Scientist: The target is Immunity protein 51 from Actinomycetes: MPFLVVERDQFVARFPASPADDLEQLEDQDFYVTLTGGPTYYATVMTLGAIDAALRRWAVTGEAAGGRYFFTTDLVITPRPGLTAMIDAIEGLVREGEIGGACQVIPDPT

The starting binder is a nanobody, numbered sequentially rather than by an antibody scheme: QVQLVESGGGLVQPGRSLRLSCAASGYGFRRGFMAWYRQAPGKQRELVASIQAHGSANYADSVKGRFTISRDNGKNTVYLQMNSLKPEDTAVYYCNVVLYDYWGQGTQVTVSS

Here is the predicted structure of the unmutated complex.
Amino acid sequence: MPFLVVERDQFVARFPASPADDLEQLEDQDFYVTLTGGPTYYATVMTLGAIDAALRRWAVTGEAAGGRYFFTTDLVITPRPGLTAMIDAIEGLVREGEIGGACQVIPDPT
Amino acid sequence: QVQLVESGGGLVQPGRSLRLSCAASGYGFRRGFMAWYRQAPGKQRELVASIQAHGSANYADSVKGRFTISRDNGKNTVYLQMNSLKPEDTAVYYCNVVLYDYWGQGTQVTVSS
Repeated sequence: MPFLVVERDQFVARFPASPADDLEQLEDQDFYVTLTGGPTYYATVMTLGAIDAALRRWAVTGEAAGGRYFFTTDLVITPRPGLTAMIDAIEGLVREGEIGGACQVIPDPT
Repeated sequence: QVQLVESGGGLVQPGRSLRLSCAASGYGFRRGFMAWYRQAPGKQRELVASIQAHGSANYADSVKGRFTISRDNGKNTVYLQMNSLKPEDTAVYYCNVVLYDYWGQGTQVTVSS
């Protein structure tokens, strides 16, 4: 399974990918986002459909309190699926200086 | 510092199952990419499966359909359920926070008749 890197002027985003995934159909993807000069943030990017699917799955399986709520501190919601939309959202957060309020700092990658 | 402890390995016959566990401690890692890697003698370590914070998983083609990665964020633990084991699955299995140099000691899995 390949590990993908997307570079932009202000950051590098890293994530694992399945060979079978259509990257422009992604609805739930976590990223390591490293700003130029640091730090690294963890970001979860999901569509509303992906959040709904997770809650519905948990209601059946009993995981995550049976889906009585969805909670995370690193969540970015996009209205459209796909890697392009997700990276554009991350870039917007970085450019506006918002990523530090939205996402948790984690150790820099080795 | 992150500490990772793998367990659940052993010697089994082909066609049998094992469940590996990886207990993690340290900040931030219940939200990171968690992964299982394996290394057979004389080969490079290869990624087997990874899992995102909310349970979405990816698999190497060689294990897809046979192995299942899961996580319990309340226990800070990642699991690898290995079904239909084959001799080519023989390796030391490591859990890892993806992109970091945080590794456990590994757990040996040996599949032989």

Where do they meet?

Colleague: The binder covers target strands bearing Phe3, Tyr32, Tyr42 and the acidic Asp28 and Asp30, plus loops bearing Asp74, Pro107 and Pro109. Every structure and outcome here is a computed prediction, not a laboratory measurement.

Scientist: Is the target predicted to be held more firmly with tyrosine in place of the binder's Phe33 and arginine in place of Tyr100?

Colleague: No, far less firmly. Phe33 lies against target Pro16 and Asp30, and Tyr100 against target Pro107 and Pro109. The variant cannot be placed reliably, so neither substitution can be singled out.

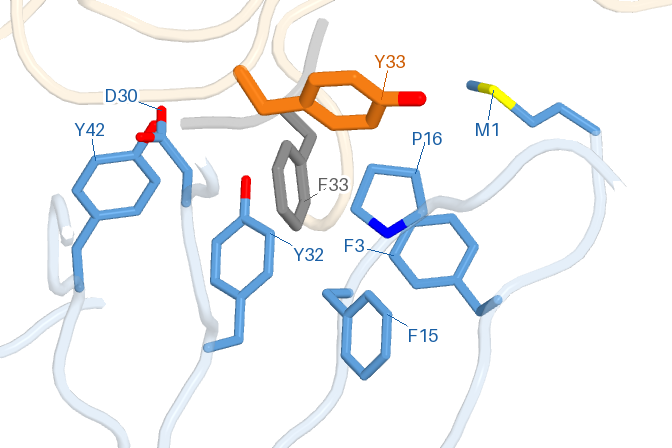
Tyrosine (orange) in place of Phe33 (gray), with target residues including Pro16, Asp30 and Tyr32 in blue. Only one of the repeated predictions is pictured each time, with dashes for its possible hydrogen bonds; the text goes by what most predictions agree on, which may be fewer bonds.

Scientist: How do you rate threonine in place of Asn58 with leucine in place of Val97?

Colleague: Neutral in the prediction, so neither stays. Position 58 trades packing on target Ser18 for a glancing touch on Asp21, while position 97 makes no lasting contact either way.

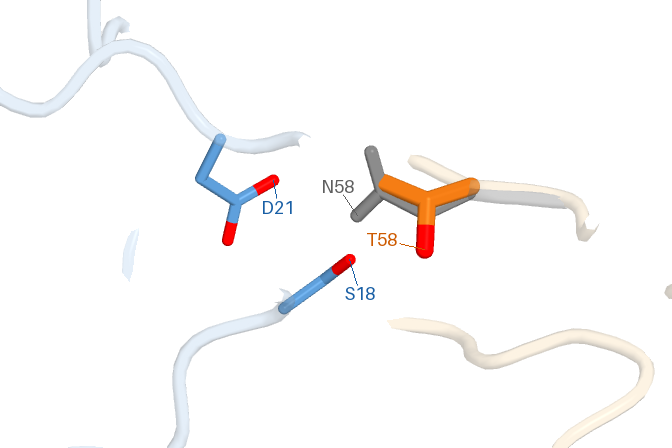
Threonine in place of Asn58 near target Ser18 and Asp21, with the old binder overlaid on the new pose.

Scientist: Should leucine in place of Gly32 with lysine in place of Ser56 enhance or reduce affinity?

Colleague: They are expected to enhance it, and this becomes the running best. Ser56 hydrogen-bonds to target Asp28; lysine forms a salt bridge with it and bonds to its backbone. Leu32 only grazes target Tyr32. The charge pairing plausibly helps, but the substitutions come together and the pose shifts.

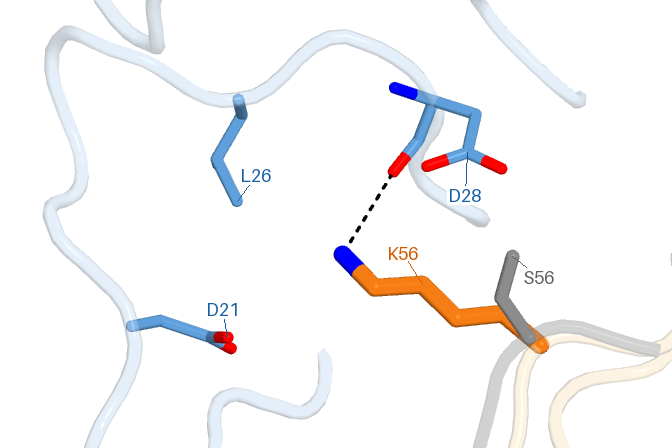
Lysine in place of Ser56, near target Leu26 and Asp28.

Scientist: Does tyrosine in place of Leu32 with aspartate in place of Asn58 bind more firmly than the running best?

Colleague: No, about as firmly in the model, so both are dropped. Asp58 hydrogen-bonds to target Ser18 where asparagine packs, and the new tyrosine, like leucine, hardly reaches the target.

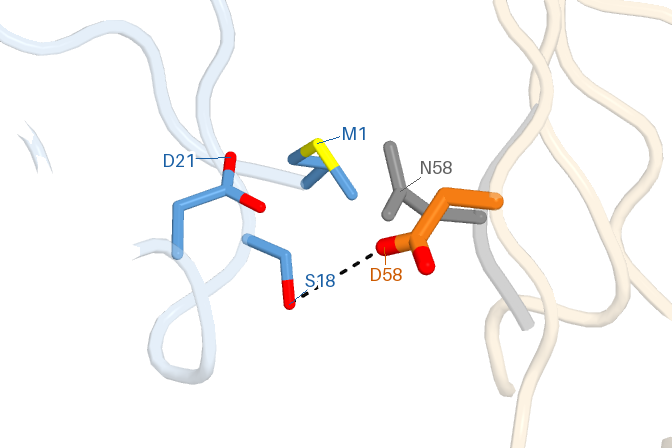
Aspartate in place of Asn58, near target Ser18 and Asp21.

Scientist: Rate leucine in place of Arg31 with isoleucine in place of Leu99.

Colleague: It hurts predicted binding greatly. Leu31 cannot make arginine's salt bridge to target Asp74 or its hydrogen bond to Thr73. Ile99 keeps target Tyr32 but loses Phe3 and Pro109. Either loss could matter.

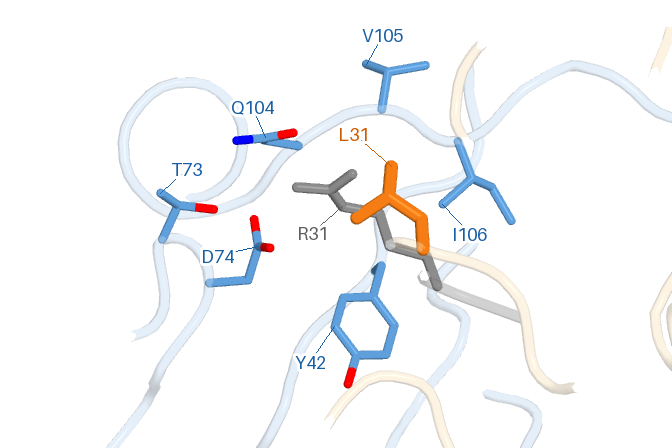
Leucine in place of Arg31, near target Tyr42, Thr73 and Asp74.

Scientist: Is phenylalanine in place of Tyr100 affinity-enhancing or affinity-reducing?

Colleague: Expected to be sharply reducing. The ring still meets target Pro107 but loses the hydrogen bond to its backbone and the packing on Pro109. Only a hydroxyl is removed, so that group probably anchors the ring.

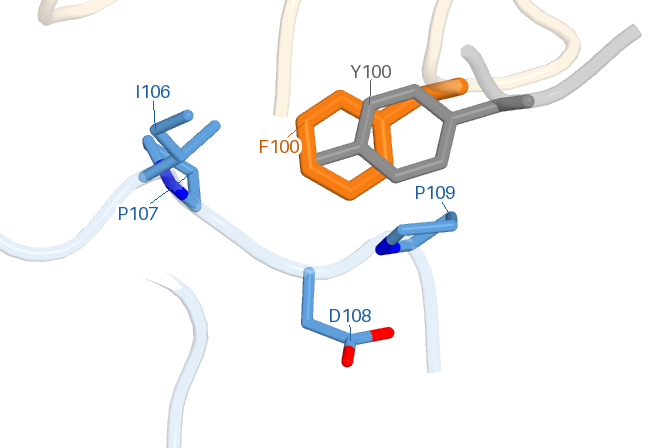
Phenylalanine in place of Tyr100, near target Pro107 and Pro109.

Scientist: I'm curious whether tyrosine in place of Leu32, alone, tightens the hold.

Colleague: No, the predicted hold is far weaker. Position 32 still just brushes the target, and binder Arg31 loses target Ile106, which hardly explains so large a drop. Asp58 may have compensated in the earlier pairing.

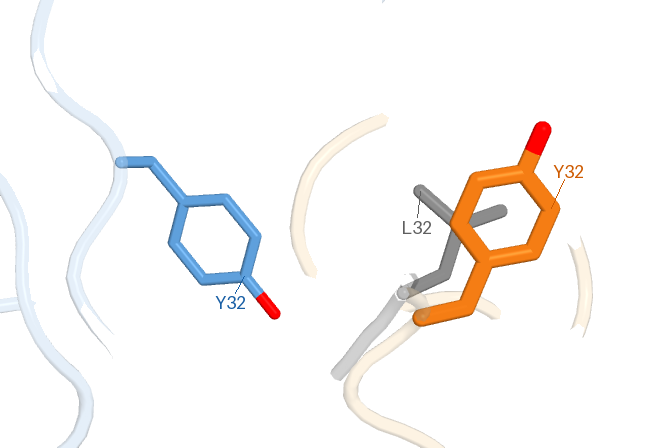
Tyrosine in place of binder Leu32, beside the target's Tyr32.

Scientist: Does threonine in place of Phe33 help or hurt?

Colleague: It hurts, by prediction. Threonine keeps the backbone hydrogen bond to target Tyr32 and touches Pro16, but loses packing on Met1, Phe3 and Tyr32. It seems too small for this hydrophobic patch.

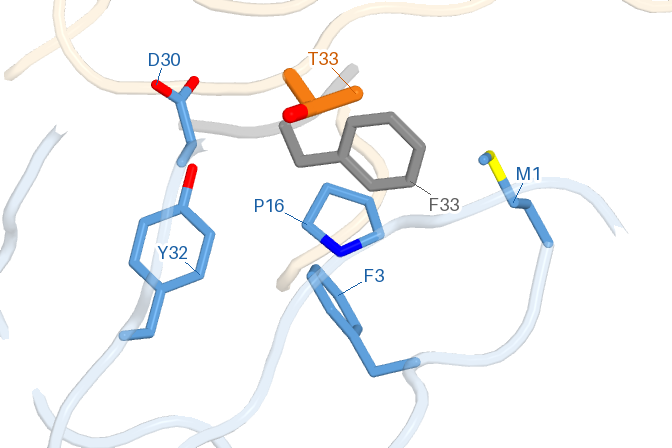
Threonine in place of Phe33, near target Phe3, Pro16 and Tyr32.

Scientist: What is expected of proline in place of Arg31?

Colleague: Lower predicted affinity. Of arginine's contacts, only packing on target Tyr42 survives. Proline has neither a charge nor a backbone NH, consistent with losing the salt bridge to target Asp74 and the backbone bond to Tyr32.

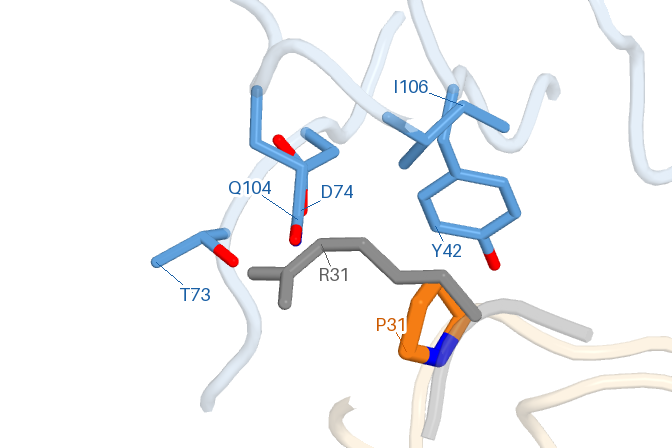
Proline in place of Arg31, near target Tyr42 and Asp74.

Scientist: Does proline in place of Val98 leave the target more firmly bound?

Colleague: Yes, more firmly as modelled, and it joins the running best. Both residues rest on target Phe3, so contacts don't explain the gain. Proline may stiffen the CDR3 loop in a suitable shape.

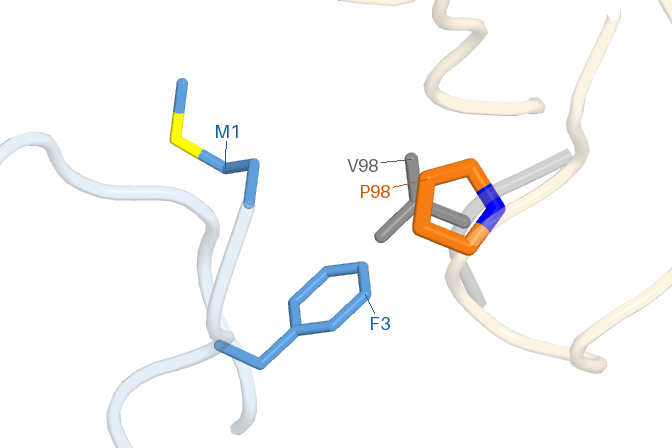
Proline in place of Val98, near target Met1 and Phe3.

Scientist: Rate glutamate in place of Gln52: helps, hurts or neutral?

Colleague: Predicted to hurt. Glutamate keeps the contacts with target Pro16, Gln29 and Asp30, but puts a negative charge beside Asp30, which probably repels it. Binder Lys56 also loses its salt bridge.

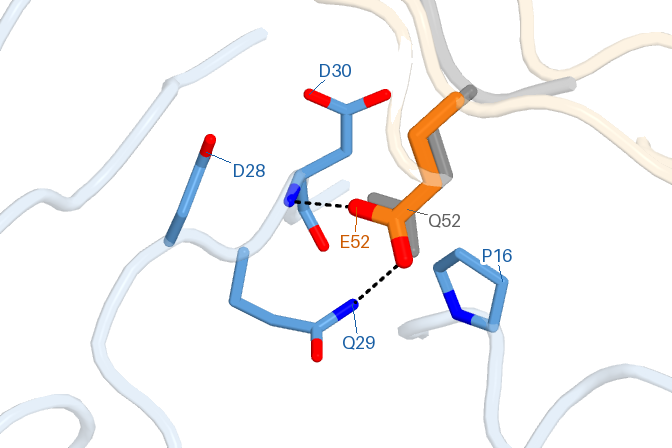
Glutamate in place of Gln52, near target Gln29 and Asp30.

Scientist: Would tyrosine in place of Arg31, together with glutamate in place of Gln52, raise or lower affinity?

Colleague: It is expected to lower it. Tyrosine preserves arginine's packing but not the salt bridge to target Asp74. Glutamate is unfavorable by itself, so tyrosine's share is unclear.

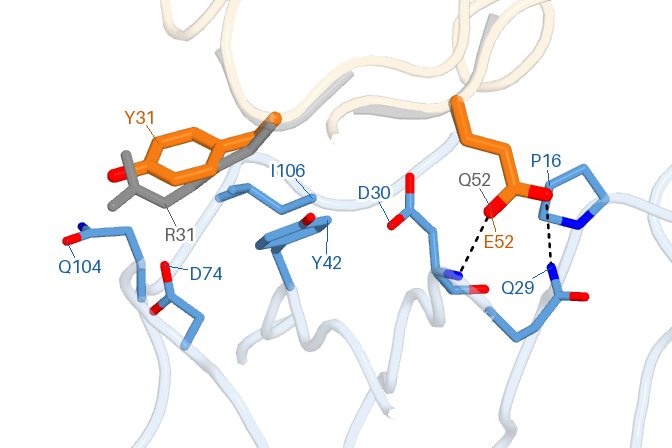
Tyrosine in place of Arg31 and glutamate in place of Gln52, with target Asp30, Tyr42 and Asp74.

Scientist: Is the hold firmer with isoleucine in place of Phe29?

Colleague: Yes, it is predicted to be firmer, and the substitution is carried forward. Neither residue contacts the target steadily, so any effect is presumably indirect, perhaps through the shape of CDR1.

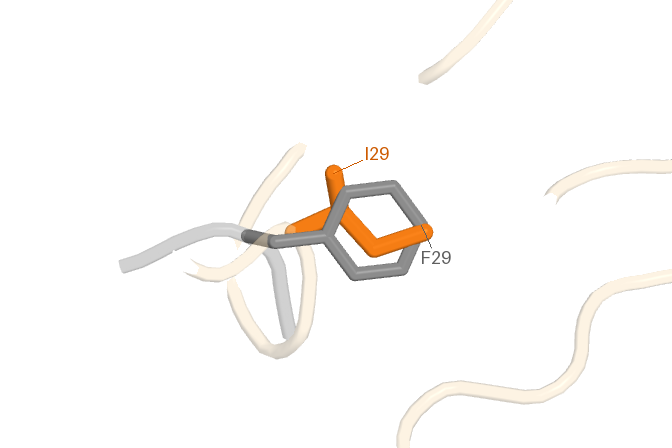
Isoleucine in place of Phe29, with no target residue near enough to draw.

Scientist: How does histidine in place of Pro98 rate?

Colleague: It hurts modelled binding. Histidine keeps target Phe3 and adds Pro2 and a hydrogen bond to the Met1 backbone. Those extra contacts may not repay the loss of proline's rigidity.

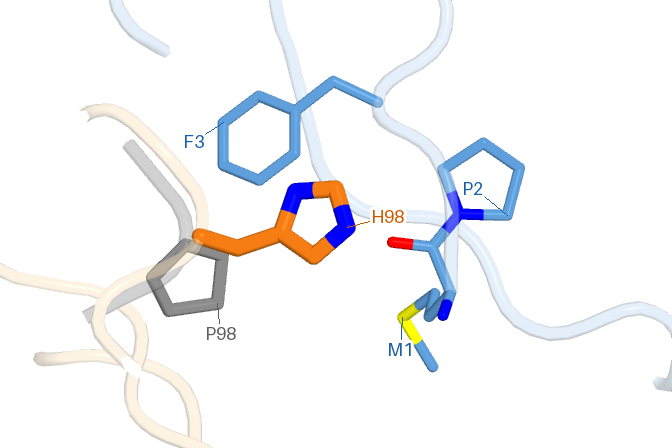
Histidine in place of Pro98, near target Met1, Pro2 and Phe3.

Scientist: Is leucine in place of Tyr27 enhancing or reducing?

Colleague: Expected to be neither, and tyrosine stays. Leucine gives up the packing on target Pro107, which suggests that contact is dispensable.

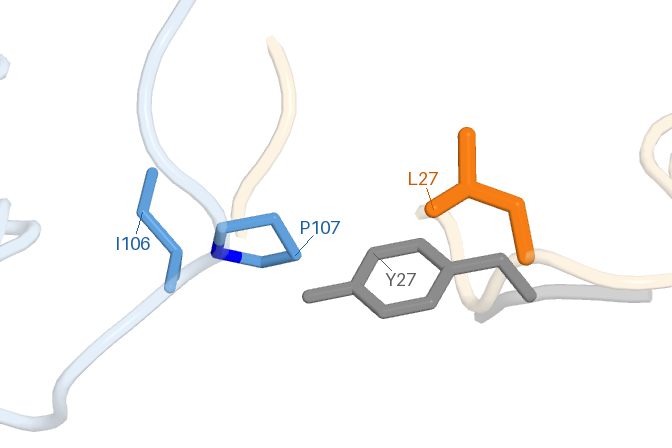
Leucine in place of Tyr27, near target Ile106 and Pro107.

Scientist: Does tyrosine in place of Arg31 with arginine in place of His54 strengthen binding?

Colleague: No, predicted binding weakens. Arg54 turns histidine's hydrogen bonds to target Asp28 and Asp30 into salt bridges, but binder Gln52 loses its hydrogen bonds, and Tyr31 cannot pair with target Asp74 as arginine does. Either substitution could be responsible.

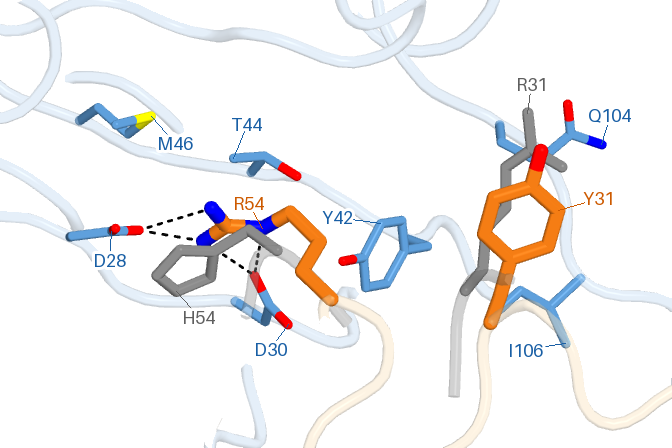
Tyrosine in place of Arg31 and arginine in place of His54, with target Asp28, Asp30 and Tyr42.

Scientist: And phenylalanine in place of Leu32: help or harm?

Colleague: Harm, in the prediction. The ring reaches target Ile106, which leucine does not, but binder Lys56 loses its salt bridge to target Asp28. Taken with the lone tyrosine variant, this suggests aromatic bulk here disturbs the fit.

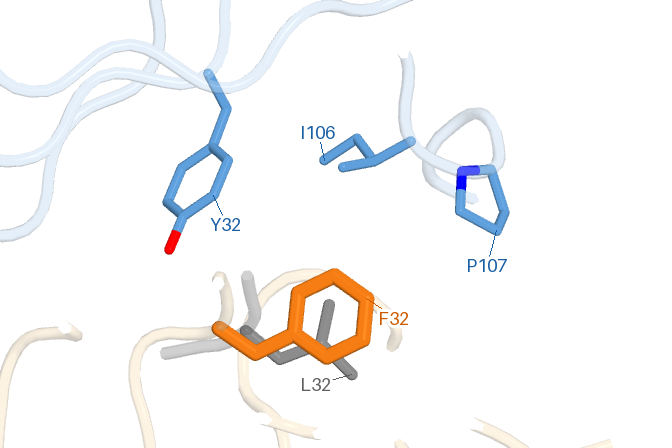
Phenylalanine in place of Leu32, near target Tyr32 and Ile106.

Scientist: Which way should affinity move with lysine in place of Arg30 and valine in place of Leu99?

Colleague: It is expected to fall steeply. Lys30 still skims target Thr73 and Val99 keeps leucine's partners, so local contacts explain little. Elsewhere, binder Phe33 loses target Phe3, and binder Gln52 loses target Pro16 and Gln29. The shorter valine may alter the seating, but it isn't tried alone.

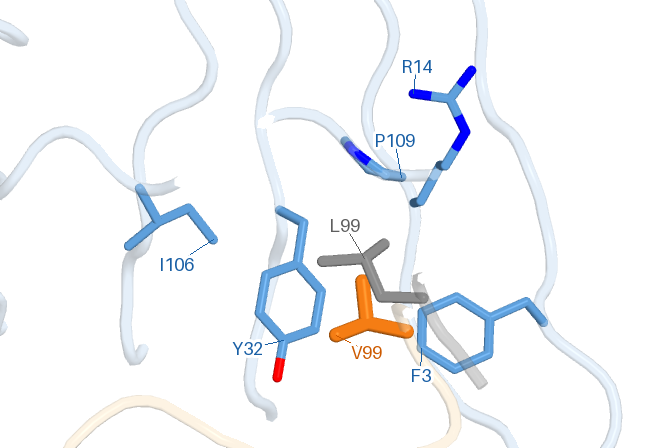
Valine in place of Leu99, near target Phe3, Tyr32 and Pro109.

Scientist: Is the target bound more firmly with methionine in place of His54 and asparagine in place of Tyr100?

Colleague: No, less firmly as computed. Methionine leaves target Asp28 and Asp30 for Thr44, Trp58, Phe70 and Thr72. Asparagine hydrogen-bonds to target Asp108 and Thr110 but abandons the prolines. The new contacts apparently don't make up for the old.

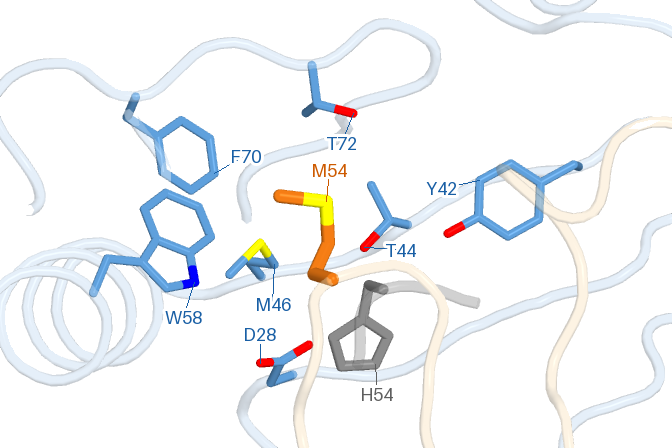
Methionine in place of His54, near target Thr44, Trp58 and Phe70.

Scientist: Which design comes out best?

Colleague: The one carrying Ile29, Leu32, Lys56 and Pro98, predicted to be far better than the start, with a confidently modelled interface: QVQLVESGGGLVQPGRSLRLSCAASGYGIRRLFMAWYRQAPGKQRELVASIQAHGKANYADSVKGRFTISRDNGKNTVYLQMNSLKPEDTAVYYCNVPLYDYWGQGTQVTVSS

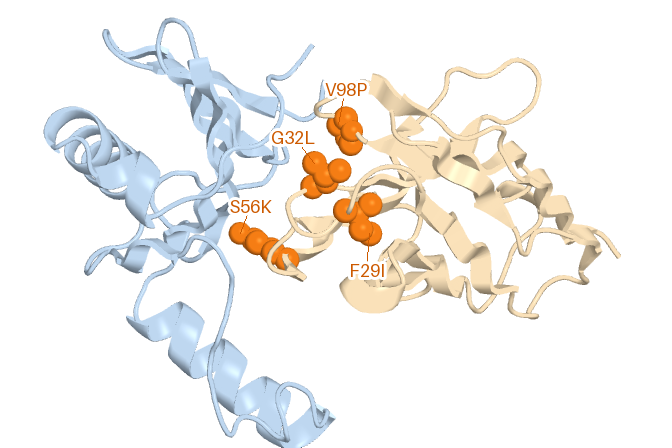
The final complex, with the target pale blue, the binder pale orange and the substituted side chains as orange spheres.

Scientist: So what does this target want from a binder?

Colleague: The predictions favor positive charges facing its acids: Arg31 for target Asp74 and Lys56 for target Asp28, with Gln52 and His54 hydrogen-bonding around target Asp30. Over the hydrophobic patch around target Phe3 and Tyr32, they favor the binder's aromatic Phe33, rigid Pro98 and aliphatic Leu99. Binder Tyr100 supplies both ring and hydroxyl to the target's Pro107 loop, and isoleucine is preferred at binder position 29, away from the contacts.

In the binder, they argue against an acid at 52, proline at 31, a small residue at 33, removing the hydroxyl at 100 and adding an aromatic at 32 on its own. Beta-branched residues at 99 also look unfavorable, though that evidence comes only from paired substitutions.